# Substitutions in an antibody Fv modelled against DsrC

The target is DsrC, a sulfur relay protein from sulfur-oxidizing symbionts, and the sequence used may represent one domain of it. The site is a mostly helical surface with adjoining loops, where charged side chains surround a few aromatic and aliphatic ones. All structures and changes in binding described here are computed, and none is measured.

Target sequence: MGITQLKQATAFIAVEVDEEGFLEDFNNWSESFADAIALDHGLTLDYEKLQLVGRMREAYVRNGSIISLRKMCRENEIDKKRIQHLFGSCLLLWRLSGLPYPGEEARSYLS

Starting Fv: VH: EVQLVESGGGLVQPGGSLRLSCAASGFTFSDYYMHWVRQAPGKGLEWVARIVVSDGYTRYADSVKGRFTISADTSKNTAYLQMNSLRAEDTAVYYCSRTSQEKFGGMDVWGQGTLVTVSS VL: DIQMTQSPSSLSASVGDRVTITCRASQDIWRFLAWYQQKPGKAPKLLIYSASSLQSGVPSRFSGSRSGTDFTLTISSLQPEDFATYYCQQNIDTTSTFGQGTKVEIK

Binder residues carry the prefix HC (heavy chain) or LC (light chain), and residues without a prefix belong to the target. Numbering is sequential along each chain and follows no antibody scheme.

In the starting model, the Fv lies across the helix running from Tyr47 to Glu58. CDR-L1 also reaches Trp29 and Glu31, while CDR-H2 reaches Asp79 and Arg82. Each round modifies the current lead, initially the starting Fv, and is compared with it.

## Round 1: LC W30T and LC F32I

Together, LC W30T and LC F32I are predicted to be severely damaging. In the current lead, these CDR-L1 aromatics cover a continuous patch: LC Trp30 rests against Trp29, Val53, Gly54 and Arg57, and LC Phe32 against Tyr47 and Leu50. The variant cannot be placed reliably on the target, so its contacts are unknown. Smaller, β-branched side chains probably cannot cover the same surface, although the two effects cannot be separated. Both aromatics stay.

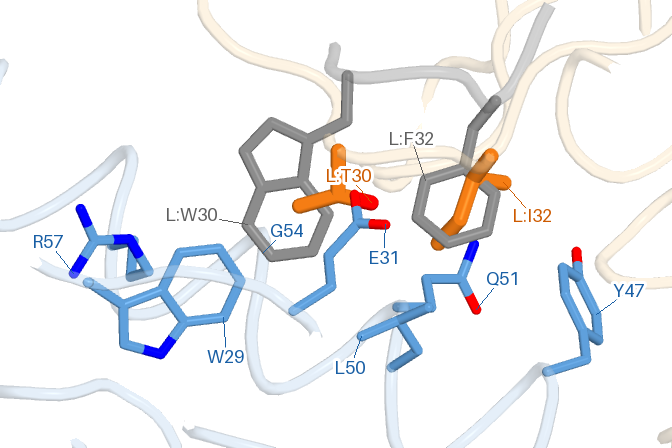
LC W30T and LC F32I near Trp29, Tyr47, Leu50, Gly54 and Arg57, with old side chains in gray, new ones in orange and target residues in blue. Each close-up shows one of several predicted models, with close polar atoms joined by dashes; the description keeps to bonds found in a majority of the models.

## Round 2: HC Y33S and LC R31Q

The combination of HC Y33S and LC R31Q gives a large predicted loss. HC Tyr33, in CDR-H1, normally lies against Tyr47, and LC Arg31, in CDR-L1, forms a salt bridge with Glu31. Serine removes the ring and glutamine removes the charge, and no dependable model of the complex emerges. Either change could be responsible, and neither is kept.

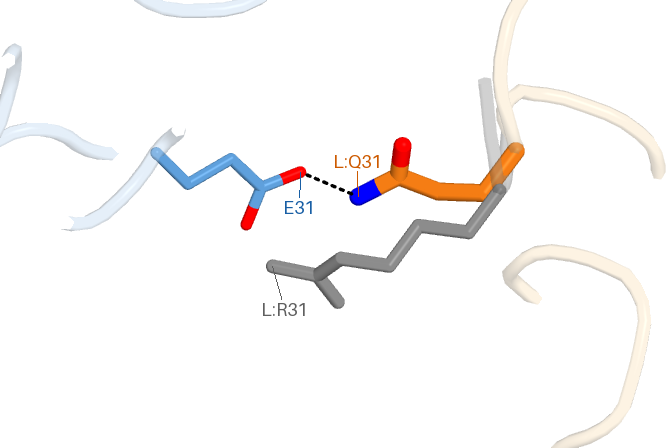
LC R31Q beside target Glu31.

## Round 3: LC I92F

LC I92F is predicted to be highly advantageous. Isoleucine at this CDR-L3 position packs only against Gly54. Phenylalanine extends across Gly54, Arg55 and Glu58, and its backbone hydrogen-bonds to Gln51. Glycine leaves an open space on a helix face, and a flat ring plausibly fills it while lying against the aliphatic stems of the neighboring charged residues.

Elsewhere, LC Trp30 gains packing with Leu50 and a hydrogen bond to Glu58, HC Asp55 gains a hydrogen bond to His85, and LC Gln27 stops packing against Glu58. The variant becomes the current lead.

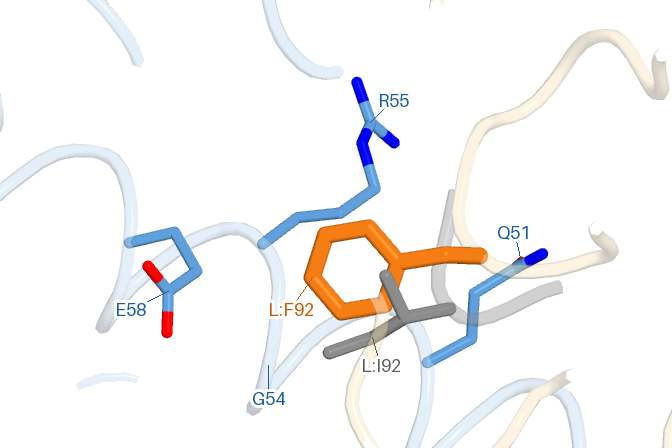
LC I92F with Gln51, Gly54, Arg55 and Glu58.

## Round 4: HC F104P and LC D93I

The calculation disfavors HC F104P combined with LC D93I. In CDR-H3, proline keeps the contact that HC Phe104 makes with Tyr47 and adds Leu50. In CDR-L3, isoleucine merely packs against Arg55, whereas LC Asp93 offers that residue a salt bridge and hydrogen-bonds to Gln51 through its backbone.

HC Gln101 also loses Asp46, and its hydrogen bond to Tyr47 and that of HC Tyr33 to Glu48 both rearrange. The cost may arise from lost polar contacts or from proline constraining the loop. The current lead is unchanged.

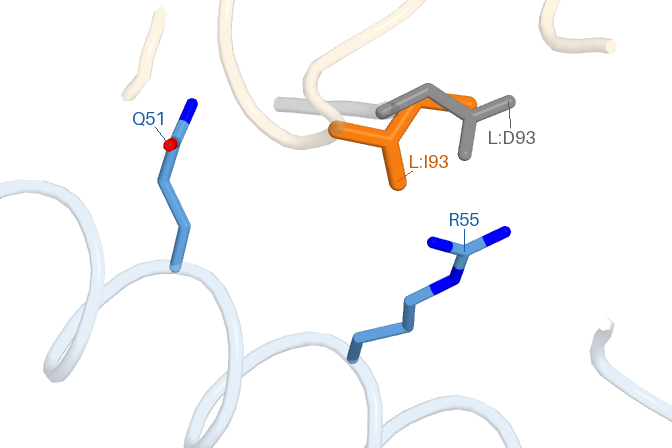
LC D93I with Gln51 and Arg55.

## Round 5: LC D93S

On its own, LC D93S is predicted to be neutral. Serine gives up the salt bridge to Arg55 but preserves the backbone hydrogen bond to Gln51. The ion pair therefore appears to contribute little, perhaps because water competes for both charges, and its loss alone is unlikely to explain round 4. Aspartate is retained.

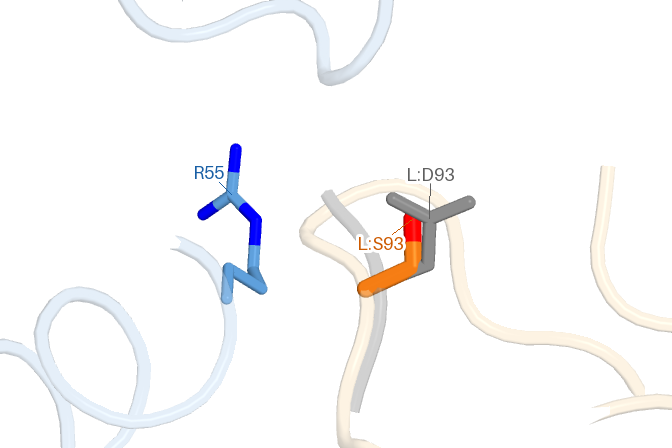
LC D93S next to Arg55.

## Round 6: HC Q101Y, HC F104W and LC T94E

HC Q101Y, HC F104W and LC T94E are jointly predicted to be strongly deleterious. In CDR-H3, HC Tyr101 packs against Asp46 and Tyr47 but lacks the hydrogen bonds that glutamine makes to the backbone of Tyr47 and Glu48. HC Trp104 contacts Leu50 in place of Tyr47.

In CDR-L3, where threonine only grazes Arg55, LC Glu94 forms a salt bridge with it but also approaches the negative charge of Glu48. LC Phe92 loses its backbone hydrogen bond to Gln51. Crowding and charge repulsion may both contribute, and all three substitutions are discarded.

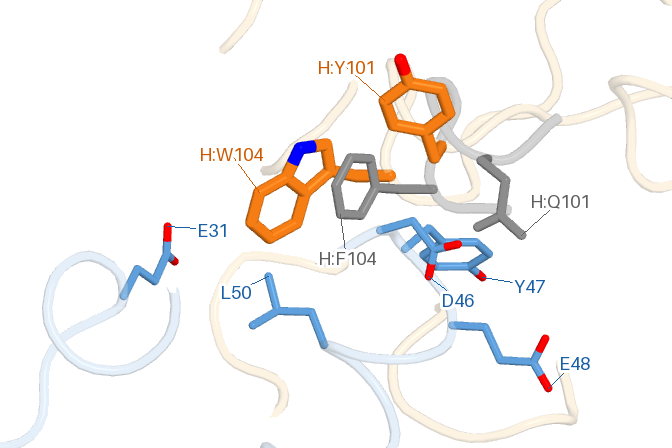
HC Q101Y and HC F104W with Glu31, Asp46, Tyr47, Glu48 and Leu50.

## Round 7: HC F104V and LC R31Y

A predicted gain follows from HC F104V with LC R31Y. Valine maintains the packing against Tyr47 with less bulk. LC Tyr31 replaces the salt bridge to Glu31 with a hydrogen bond and packing, so this glutamate can evidently be engaged without a positive charge.

LC Trp30 adds packing with Glu58. HC Gln101 leaves Asp46 and switches to a backbone-to-backbone hydrogen bond with Tyr47, while HC Tyr33 loses a hydrogen bond to Glu48. Neither substitution can be credited separately, and both enter the current lead.

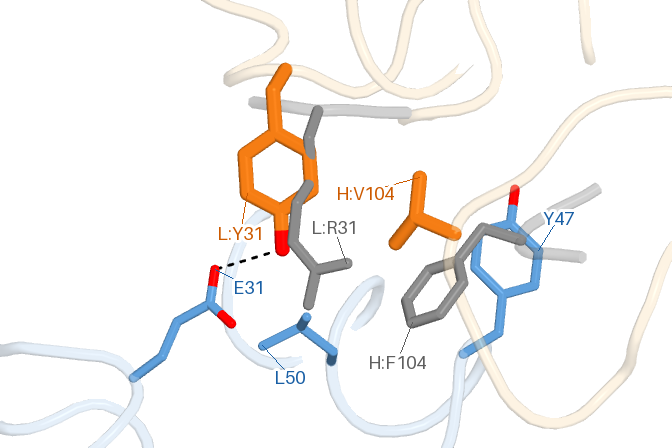
LC R31Y and HC F104V with Glu31, Tyr47 and Leu50.

## Round 8: HC Q101Y

Tested alone, HC Q101Y is predicted to be damaging. The main-chain hydrogen bond between HC Gln101 and Tyr47 disappears, and the new ring makes only marginal contact with Tyr47. HC Tyr33 regains its bond to Glu48 and LC Trp30 packs against Leu50, apparently without compensating.

Tyrosine also has a backbone, so the lost bond suggests that its bulk shifts CDR-H3 away from the start of the helix. This is consistent with the hydrogen bonds lost in round 6. Glutamine remains.

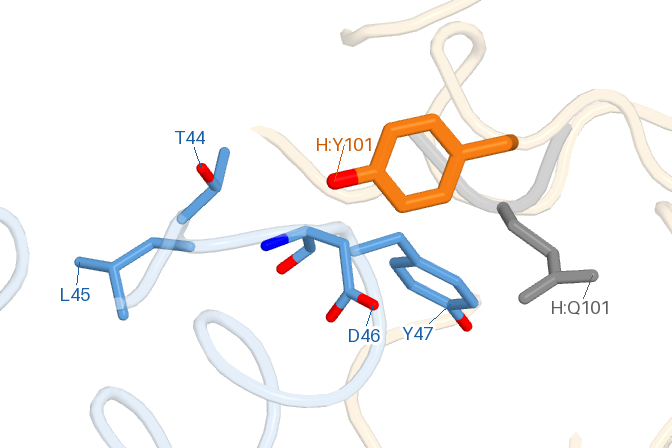
HC Q101Y with Thr44, Leu45, Asp46 and Tyr47.

## Round 9: HC S100D, LC N91D and LC T94I

HC S100D, LC N91D and LC T94I are predicted to be tolerated as a set, with no net change. HC position 100, in CDR-H3, hardly reaches Tyr47 as either residue. In CDR-L3, LC Asp91 keeps the backbone hydrogen bond that asparagine makes to Gln51 and still bonds to Tyr47, though no longer through its own backbone. LC Ile94 only brushes Arg55, against which threonine packs.

LC Phe92 and LC Asp93 lose their backbone bonds to Gln51, and the salt bridge to Arg55 breaks. The contacts do not explain why these losses cost so little. The set is not adopted.

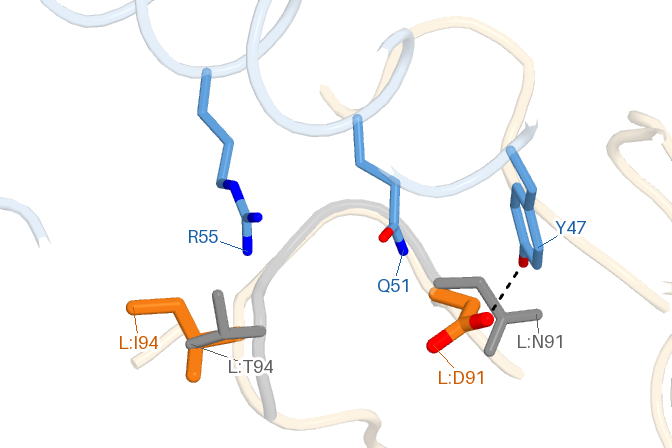
LC N91D and LC T94I with Tyr47, Gln51 and Arg55.

## Round 10: HC E102R, LC T94I and LC T95H

The calculation favors the combination of HC E102R, LC T94I and LC T95H. LC Ile94 extends the packing of threonine from Arg55 to Asn76 and Glu77. LC His95 hydrogen-bonds to Glu77, where threonine has no persistent contact. In CDR-H3, HC position 102 stays at the fringe of Asp46 and Tyr47, although arginine may suit this acidic neighborhood better than glutamate.

CDR-H2 also gains backbone partners, with HC Tyr57 bonding to Glu77 and HC Arg59 to Asn76, while framework HC Asp62 comes near the like charge of Glu77. The benefit plausibly comes from engaging this further patch. LC Ile94 does not reach it in round 9, so its contacts seem to depend on context. All three substitutions are carried forward.

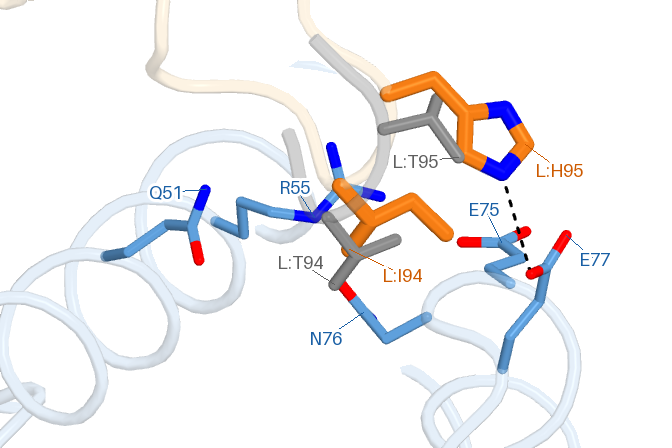
LC T94I and LC T95H with Gln51, Arg55, Glu75, Asn76 and Glu77.

## Round 11: LC Y31M

LC Y31M produces a large predicted loss. Tyrosine both packs against Glu31 and hydrogen-bonds to it, whereas methionine makes no lasting target contact. Nearby, LC Gln27 loses a hydrogen bond to Arg62. Arginine and tyrosine each present a hydrogen-bond donor far from the backbone, which suggests that this position needs polarity as well as reach. Tyrosine is kept.

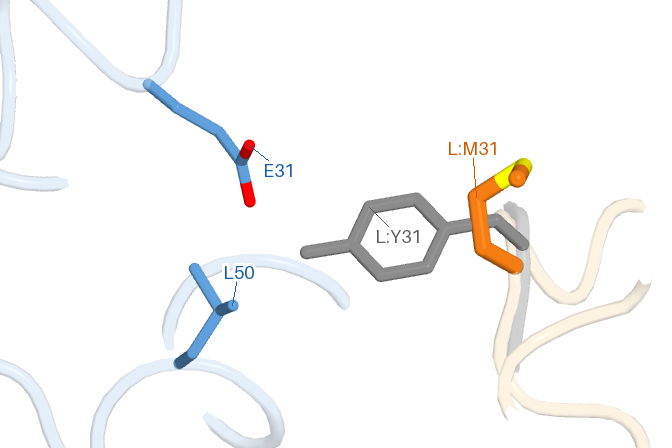
LC Y31M with Glu31 and Leu50.

## Round 12: HC D55G, HC R59I and HC S100N

HC D55G, HC R59I and HC S100N are together heavily disfavored by the calculation. In the current lead, CDR-H2 supplies a salt bridge from HC Asp55 to Arg82 and a hydrogen bond from HC Arg59 to the Asn76 backbone, while HC Ser100 scarcely meets Tyr47. Glycine and isoleucine cannot provide those side-chain interactions, which is a likely cause. However, the variant yields no trustworthy binding geometry in which to check this, and it is dropped.

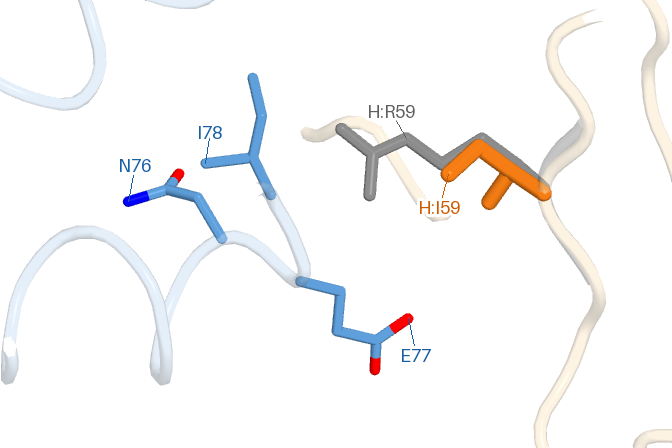
HC R59I near Asn76, Glu77 and Ile78, with the variant superimposed on the earlier design's pose.

## Round 13: HC R59N, HC Q101L and LC F32H

Combining HC R59N, HC Q101L and LC F32H is predicted to be highly deleterious. The original residues bond to the Asn76 backbone, bond to the Tyr47 backbone, and pack against Tyr47, Leu50 and Gln51, respectively. Asparagine is shorter than arginine, leucine is nonpolar, and histidine is a more polar partner for a largely hydrophobic patch. The placement of the variant is too uncertain to distinguish these explanations, and the current lead stands.

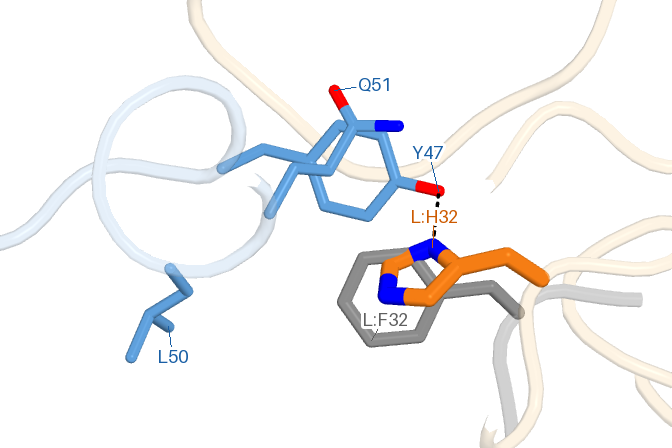
LC F32H with Tyr47, Leu50 and Gln51.

## Round 14: LC S53T

LC S53T leaves predicted binding essentially unchanged. Neither side chain at this CDR-L2 position stays in contact with the target, so the added methyl group probably has nothing to engage. Serine is retained.

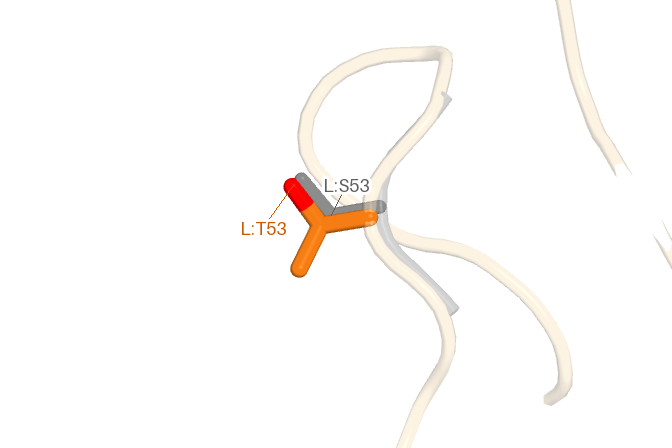
LC S53T, with no target residue close enough to be drawn.

## Round 15: HC G105S

HC G105S is predicted to be neutral. This CDR-H3 position makes no sustained target contact as glycine or serine, and the loop appears to accommodate the small side chain. The substitution is not taken up.

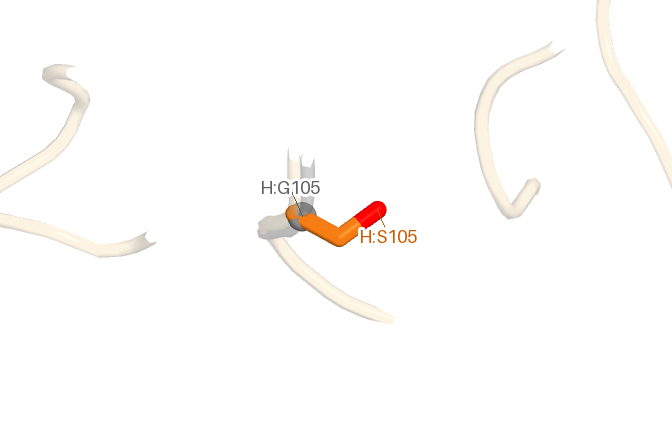
HC G105S, with no target residue within drawing range.

## Final design

The best design is the lead from round 10, carrying HC E102R, HC F104V, LC R31Y, LC I92F, LC T94I and LC T95H. It shows a large predicted gain over the starting Fv, and its interface is modelled with confidence.

Final Fv: VH: EVQLVESGGGLVQPGGSLRLSCAASGFTFSDYYMHWVRQAPGKGLEWVARIVVSDGYTRYADSVKGRFTISADTSKNTAYLQMNSLRAEDTAVYYCSRTSQRKVGGMDVWGQGTLVTVSS VL: DIQMTQSPSSLSASVGDRVTITCRASQDIWYFLAWYQQKPGKAPKLLIYSASSLQSGVPSRFSGSRSGTDFTLTISSLQPEDFATYYCQQNFDIHSTFGQGTKVEIK

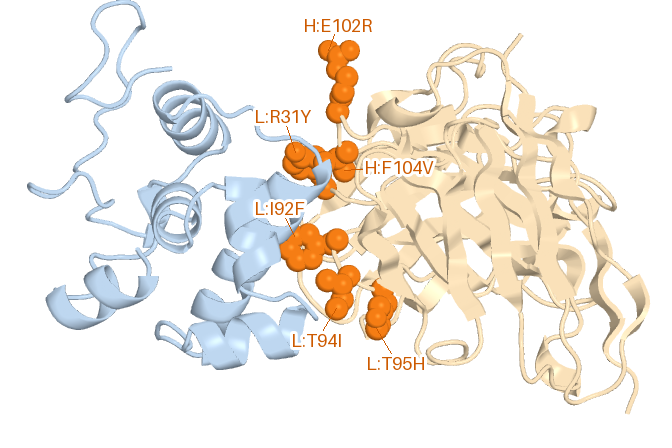
The final complex, with the target in pale blue, the binder in pale orange and side chains that differ from the start as orange spheres.

## What the predictions favor at this site

The predictions favor aromatic cover over the helix from Tyr47 to Glu58. The clearest evidence is for phenylalanine at LC 92, lying across Gly54, Arg55 and Glu58. LC Trp30, LC Phe32 and HC Tyr33 extend this cover to Trp29, Leu50 and Tyr47, although they are only ever replaced alongside other residues.

Polar contacts surround this center. Glu31 is best served by a long hydrogen-bond donor at LC 31, with tyrosine clearly preferred to methionine. Near Tyr47, glutamine is preferred to tyrosine at HC 101, and valine suffices at HC 104. The CDR-L3 backbone meets Gln51. On evidence from combined substitutions, the calculation also favors LC Ile94 and LC His95 against Asn76 and Glu77, and the retention of HC Arg59 and HC Asp55 opposite Asn76 and Arg82.

The changes to avoid are shrinking the CDR-L1 aromatics, removing the donor facing Glu31 and, less certainly, enlarging CDR-H3 side chains beside Tyr47 or placing an acid near Glu48. The salt bridge to Arg55 appears dispensable, and conservative substitutions at LC 53 and HC 105 make no predicted difference.